Shaping a nanobody against an archaeal GyrI-like protein

A tryptophan in a loop is the landmark of this site on a GyrI-like domain-containing protein from Archaea. Nearby lie a helix bearing both greasy and charged side chains, and a second loop with a proline and an aspartate. Every structure and outcome here is a computational prediction, and none comes from an assay.

Target sequence: METKMMLDEIELMYVSVQGISNAPRAFDKLESKLPSLKGRKFYGYFNPDTDEYRACVATAAEDPRPETIGLQQWTIPKGPYAYEKIEDWNSKKHLIAPTFERMIKENTSVIDWSRPILEFYKSMTELRLLVPVKA

Starting nanobody: QVQLVESGGGLVQPRGSLRLSCAASGFTHRPLIMSWYRQAPGKEREMVSTIFLIADFPNYSDSVKGRFTISRDNAKNTVYLHMNSLKPEDTAVYYCNAISRGRDPWGQGTQVTVSS

Folding the sequences together gives this model.
Amino acid sequence: METKMMLDEIELMYVSVQGISNAPRAFDKLESKLPSLKGRKFYGYFNPDTDEYRACVATAAEDPRPETIGLQQWTIPKGPYAYEKIEDWNSKKHLIAPTFERMIKENTSVIDWSRPILEFYKSMTELRLLVPVKA
Amino acid sequence: QVQLVESGGGLVQPRGSLRLSCAASGFTHRPLIMSWYRQAPGKEREMVSTIFLIADFPNYSDSVKGRFTISRDNAKNTVYLHMNSLKPEDTAVYYCNAISRGRDPWGQGTQVTVSS
Repeated sequence: METKMMLDEIELMYVSVQGISNAPRAFDKLESKLPSLKGRKFYGYFNPDTDEYRACVATAAEDPRPETIGLQQWTIPKGPYAYEKIEDWNSKKHLIAPTFERMIKENTSVIDWSRPILEFYKSMTELRLLVPVKA
Repeated sequence: QVQLVESGGGLVQPRGSLRLSCAASGFTHRPLIMSWYRQAPGKEREMVSTIFLIADFPNYSDSVKGRFTISRDNAKNTVYLHMNSLKPEDTAVYYCNAISRGRDPWGQGTQVTVSS
């Protein structure tokens, strides 16, 4: 199964925590810095080499500079991703790991390791698991 | 240099148990997935078990579910395959594989023989 999307360059603000088990706390802290969550795009990123998890939100034109609200900044370059959807993801978080494992194994030869593997929380009901692929 | 070294193979009676080890060394980037495959004489190499190390999530082929368990020891950079209720059809060379950032090396294999 090969569903692909092109992700434009994304400017993100984020909270960093150590350990993937702390991801909910990172999102809680991130969300506390925003006046509204409506219409905002959230991303999750885990770096297995450093054990860092980043809870991210895409910046909007109205946002203050990240440093003024205690957030860090990260820009993800433009590029193609293979992705899979998880509908109603809040009750299905146990599917995230096995889905990433299968996607990585199936795409090993085409993964672009210079770009991140991402959780893209597109809406309150749709999660996209993104694996970067070569052009 | 990246290296995977399997050990723990041998001759075992049916219904017996065996533990295989795969020690990983030399990785610049920690492996994401470690897997056990096997190849019996005259057959293609087949997946036995995988573990997605980020989430400690194991997966098994249908032929070994309920009999084999994959586990890890992060302190030793080692993954184990605990094999129980062994059958003659489990006889094969067992290979360890890792998928890391830009690398997917294989070990040289360890022989498991289940006698009648």

Numbering runs sequentially along each chain, not by an antibody scheme. Substitutions are always in the binder, and each variant is compared with the template, the best design so far.

At the start, the binder's CDR1 meets the target's P48–D49 loop, CDR2 lies against the helix around target F100, and CDR3 reaches the tryptophan, target W113.

1. Are T50Y and D104H together favourable or unfavourable for binding? Prediction: Strongly unfavourable. In the template, T50 in CDR2 hydrogen-bonds to target E101, while D104 in CDR3 grazes target T108. The variant finds no reliable binding position. The larger rings may crowd the interface, but neither can be singled out, and the template stays.

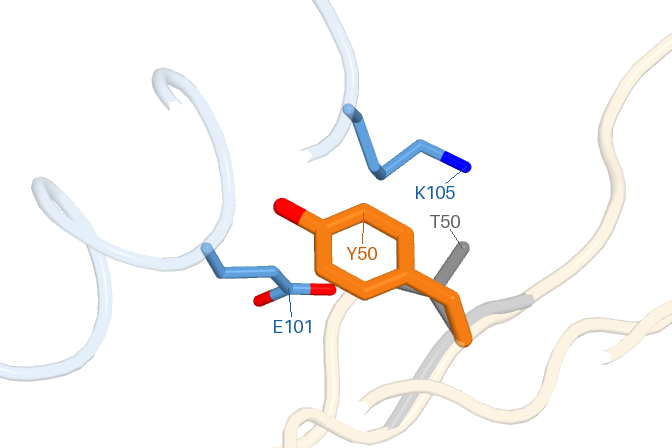
T50Y near target E101 and K105, with the variant laid onto the earlier pose, the old side chain gray, the new one orange and target residues blue. Only one of the repeated predictions is pictured each time, with dashes for its possible hydrogen bonds; the text goes by what most predictions agree on, which may be fewer bonds.

2. If the F57M and R101K variant were built, would it beat the template at binding? Prediction: Most likely, yes. In CDR2, F57 rests on target P98, and the flexible methionine reaches target A97 too. In CDR3, K101 still leans on target W113 but lacks the arginine's hydrogen bond to its backbone. Binder D104 also settles against target T108. The credit cannot be divided, and both substitutions are carried forward.

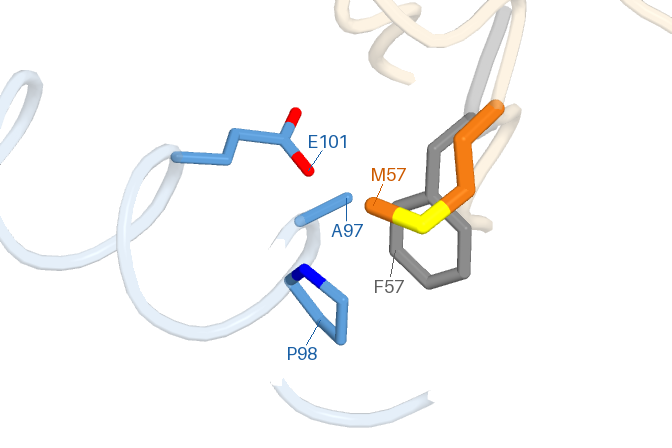
F57M beside target A97, P98 and E101.

3. Would R30K with I54Y change how the binder holds the target? Prediction: Yes, it binds far more strongly. In CDR1, K30 keeps the arginine's hydrogen bonds to target P48 and D49 and adds packing against D49. In CDR2, I54 touches only target F46 and P48, whereas Y54 nestles among target I20, F46, I96, A97 and F100 and hydrogen-bonds to E119. Tyrosine suits a greasy pocket with a polar partner, so it is the likelier cause, although the pair is tested together. Both join the template.

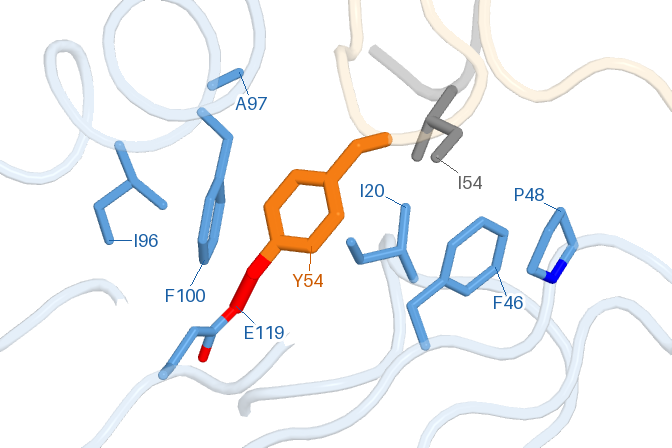
I54Y among target I20, F46, P48, I96, A97, F100 and E119.

4. Does the F52L and L53N variant at least match the template's binding? Prediction: No, it falls far short. In the template's CDR2, F52 spreads over target A97, F100, E101 and I104, and L53 brushes I20, F46 and P48. The variant has no dependable pose. Shrinking one side chain and making its neighbour polar plausibly weakens this hydrophobic patch, and the pair is dropped.

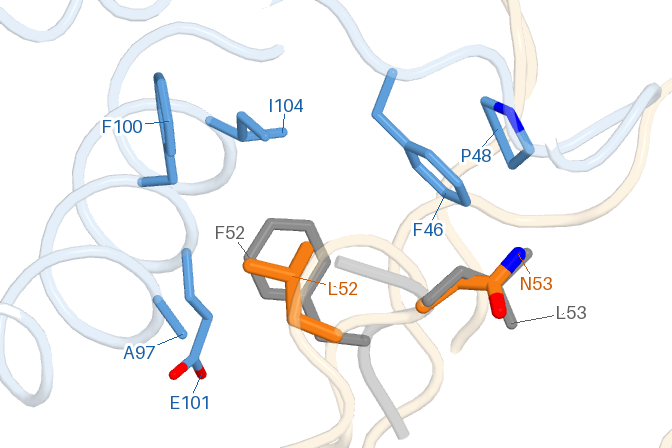
F52L and L53N with target F46, P48, A97, F100, E101 and I104.

5. Do T50N and D104S help or hinder binding? Prediction: They hinder it greatly. Binder T50 now sits against target E101 and hydrogen-bonds to K105, while N50 bonds only to E101. Binder S104 loses the aspartate's faint touch on target T108. Binder K30, I33 and F52 each give up a contact too, suggesting a shifted fit. The template is unchanged.

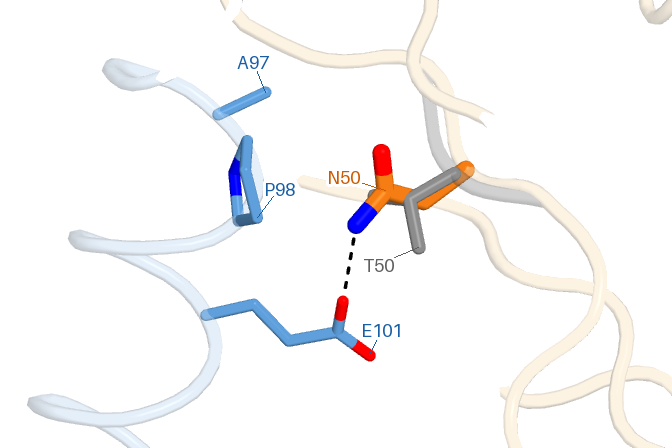
T50N near target A97, P98 and E101, with the old binder laid onto the new pose.

6. Would a K30Y variant outdo the template? Prediction: Probably not; it would fall short. K30 hydrogen-bonds to the backbone of target P48 and, through its own backbone, to D49, whereas Y30 only skims D49. A long, flexible, positive side chain seems to suit this acidic loop better than a ring, so K30 stays.

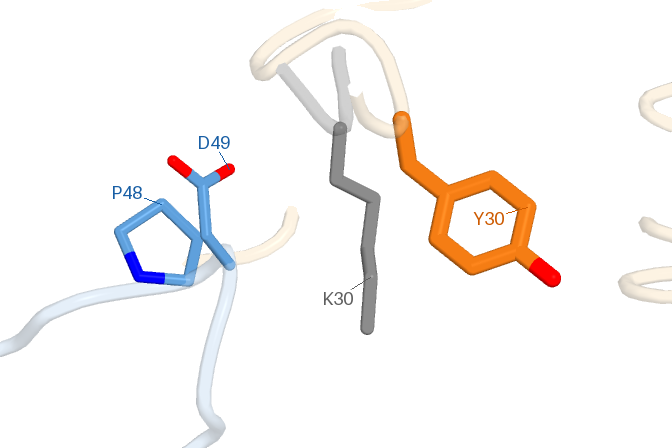
K30Y beside target P48 and D49.

7. Would K30S with I99V make any difference to binding? Prediction: Yes, it becomes much weaker. S30 keeps only the backbone hydrogen bond to target D49. In CDR3, I99 fits against target I104, K105, T108 and W113, but the shorter valine hardly reaches I104 and T108. Lost reach at either position could explain the result, and neither substitution is kept.

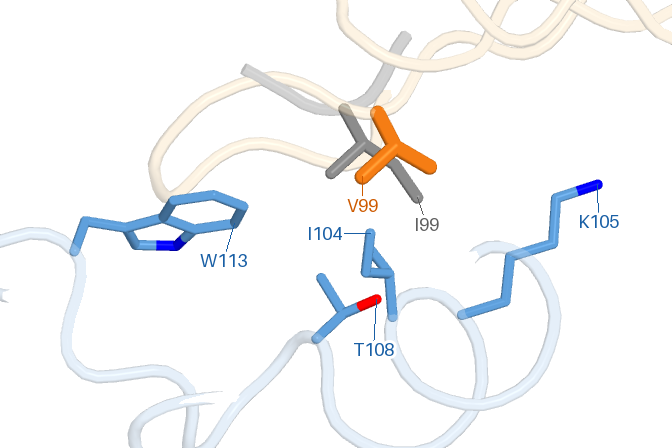
I99V with target I104, K105, T108 and W113.

8. Is the I33V and K101Y variant at least as good a binder as the template? Prediction: No, it is far worse. In the template, I33 in CDR1 presses on target I104 and K105, while binder K101 lies on W113 and forms a salt bridge with target D49. No trustworthy pose emerges for the variant. Lost bulk, lost charge or both may be responsible, and the template stands.

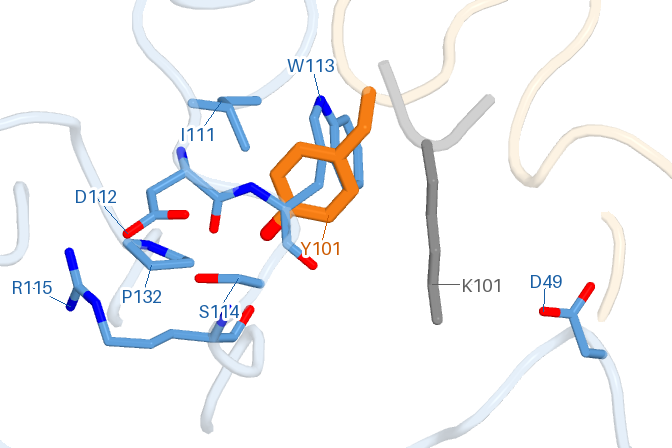
K101Y near target D49, W113 and neighbouring residues, with the variant laid onto the earlier pose.

9. Is D104N favourable or unfavourable for binding? Prediction: Favourable. Binder D104 makes only glancing contact with target T108, whereas N104 packs against it, although binder I99 loses its own contact there. A neutral amide of the same size may be easier to tuck against the threonine than a charged carboxylate. N104 enters the template.

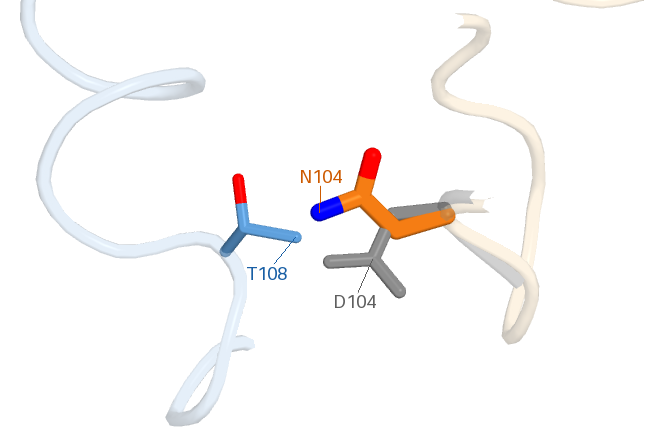
D104N beside target T108.

10. Built with L32I and P58K, would the binder beat the template? Prediction: Probably not; it would bind less well. Leucine and isoleucine at CDR1 position 32 both touch target P48, and neither residue at CDR2 position 58 makes lasting contact. Elsewhere, binder T50 trades its hydrogen bond from target K105 to E101, and I99 loses target I104. The contacts offer no clear explanation, and the pair is set aside.

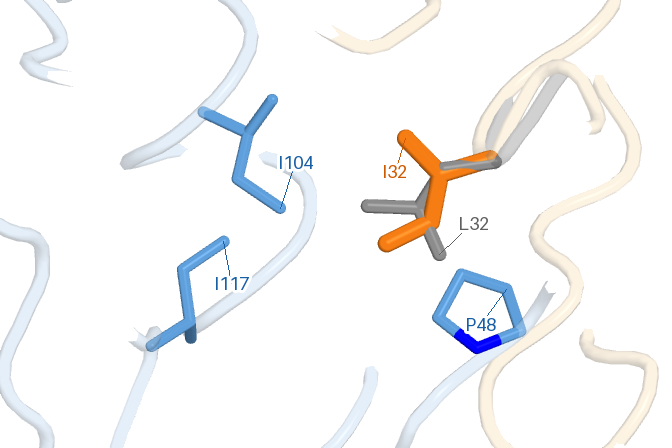
L32I with target P48, I104 and I117.

11. Would Y54E alter binding? Prediction: Yes, it weakens it sharply. The tyrosine's pocket contacts and its hydrogen bond to target E119 vanish, and the glutamate ends up near the like charge of target D51. An acid is presumably a poor match for a greasy pocket with acidic neighbours. Y54 stays.

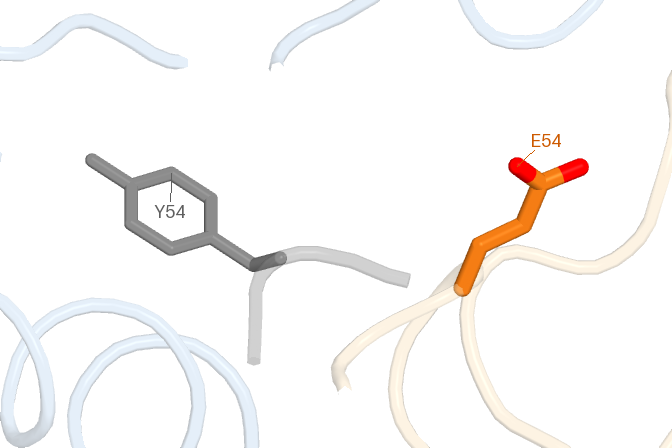
Y54E, with the old binder laid onto the new pose and no target residue close enough to be drawn.

12. Does the M57Y and P58K variant reach the template's standard? Prediction: Yes, and surpasses it. M57 has no stable contact in this template, while Y57 lies against target A97 and P98, a natural surface for a flat ring. Position 58 stays off the target, and binder T50 gains a hydrogen bond to target E101. The tyrosine is the more visible contributor, but an indirect effect of K58 remains possible. Both are carried forward.

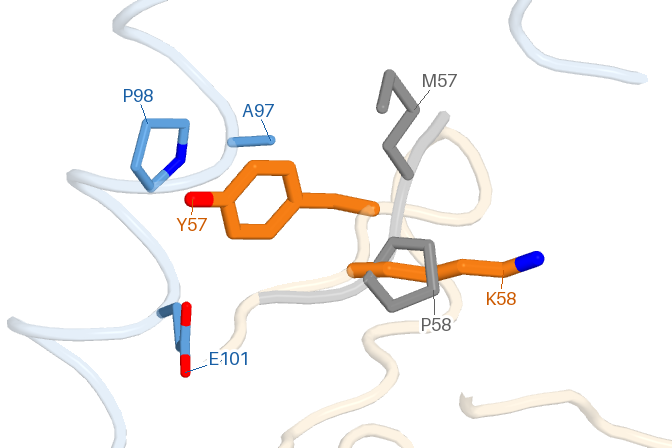
M57Y and P58K with target A97, P98 and E101.

13. Are I99F and S100D good or bad for binding? Prediction: Very bad. Binder I99 bridges target I104, K105 and W113, while F99 touches only K105. Next door in CDR3, S100 brushes target W113 and D100 has no persistent contact. Binder T50 also loses its hydrogen bonds. The ring may fit poorly, and the new charge may contribute. Neither is adopted.

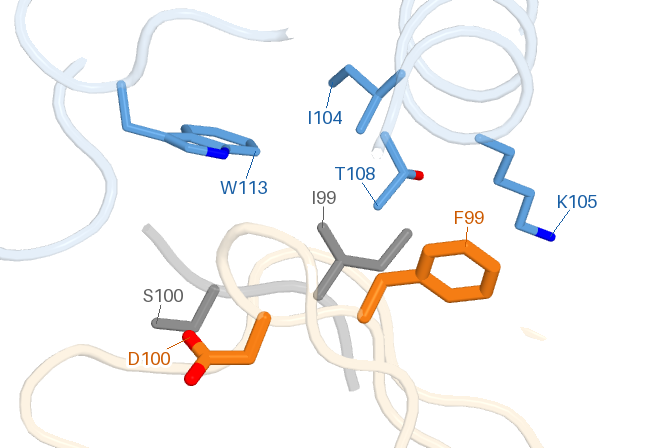
I99F and S100D with target I104, K105, T108 and W113.

14. If G102V were made, would it bind better than the template? Prediction: Probably not; it would be weaker. G102 in CDR3 lightly touches target W113, and the valine does not. Binder I99 also loses target I104 and W113, and binder N104 leaves T108. Glycine may permit a loop shape that valine resists, so it is retained.

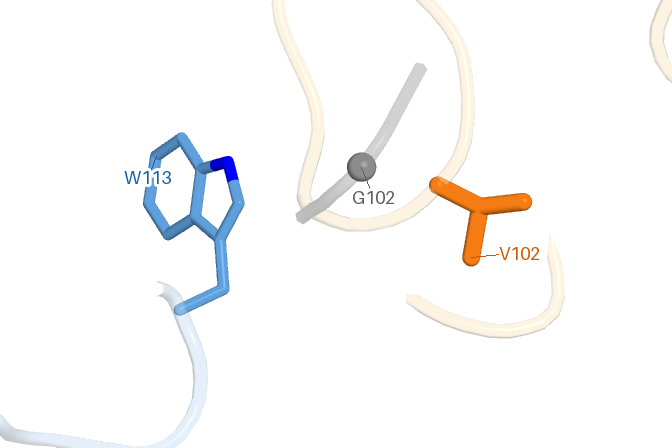
G102V near target W113.

15. Would Y54L bind any differently from the template? Prediction: Yes, far more weakly. Leucine touches only target F46 and P48, as the original isoleucine does, giving up the rest of the pocket and the hydrogen bond to E119. Hydrophobicity alone appears insufficient without the tyrosine's reach or hydroxyl. The template keeps Y54.

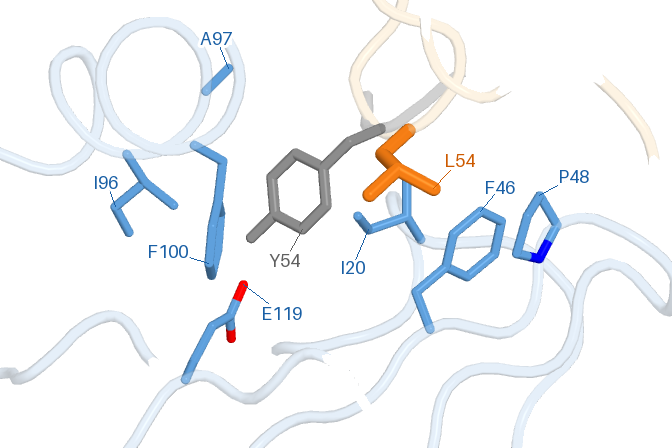
Y54L among target I20, F46, P48, I96, A97, F100 and E119.

16. Does I99F alone bind at least as well as the template? Prediction: No, it falls well short. F99 meets target K105 and T108 but loses the isoleucine's hold on I104 and W113, and binder L32 also leaves W113. The ring is thus enough to cause a large loss without S100D, probably through poor shape fit. I99 remains.

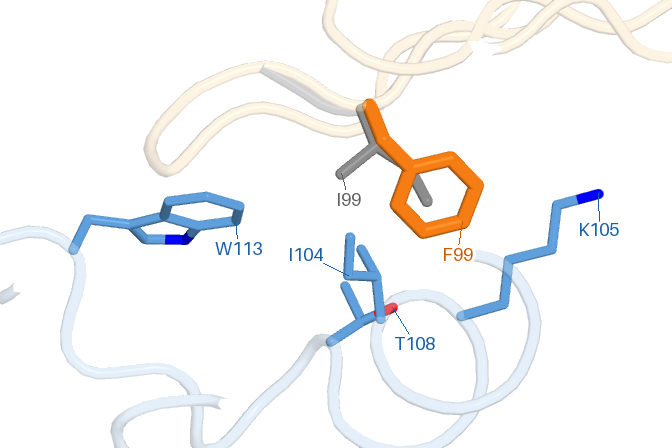
I99F with target I104, K105, T108 and W113.

17. Do F52L and I99L favour binding or work against it? Prediction: They work strongly against it. L52 keeps only target A97 from the phenylalanine's broad footprint. L99 touches target I104 and T108 but loses K105 and W113, while binder Y54 slips from target I20 and I96. Leucine seems a poor stand-in at one or both positions, and the template holds.

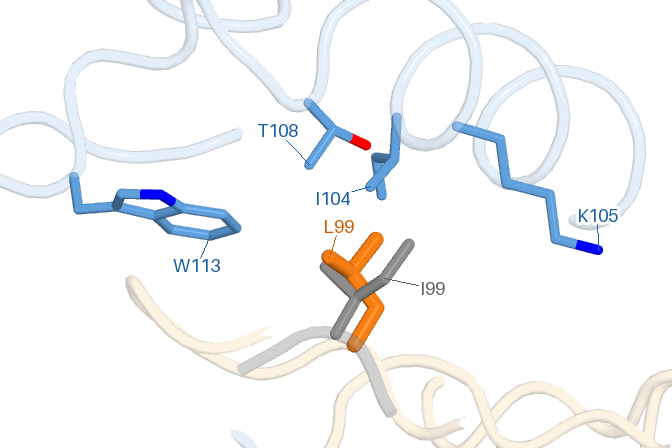
I99L with target I104, K105, T108 and W113.

The best design overall is variant 12, which differs from the start by R30K, I54Y, F57Y, P58K, R101K and D104N. Its modelled interface is confident, and it is predicted to bind far better than the starting nanobody.

Final nanobody: QVQLVESGGGLVQPRGSLRLSCAASGFTHKPLIMSWYRQAPGKEREMVSTIFLYADYKNYSDSVKGRFTISRDNAKNTVYLHMNSLKPEDTAVYYCNAISKGRNPWGQGTQVTVSS

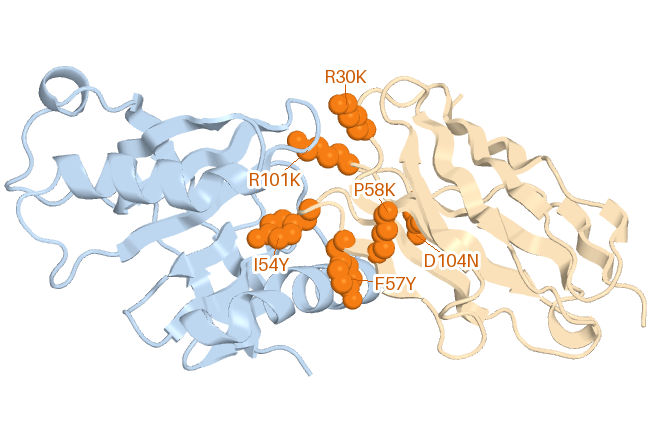
The whole final complex, with the target pale blue, the binder pale orange and side chains that differ from the start as orange spheres.

For this target, the predictions favour a hydrophobic centre with well-placed polar contacts. Binder position 54 needs a tyrosine to fill the pocket by target F46 and F100 and reach E119. Isoleucine at 99 links the helix to target W113, supported by glycine at 102. Lysine at 30 suits the target's P48–D49 loop, and asparagine at 104 suits target T108. Binder F52, I33, T50 and Y57 cover the helix, and K101 rests on W113, though these are only tested in paired substitutions.

The predictions argue against an acid or leucine at binder position 54, a ring at 30 or 99, and valine at 102. They also suggest caution with look-alike hydrophobic swaps at 32, 33, 52 and 99, where the exact shape appears to matter.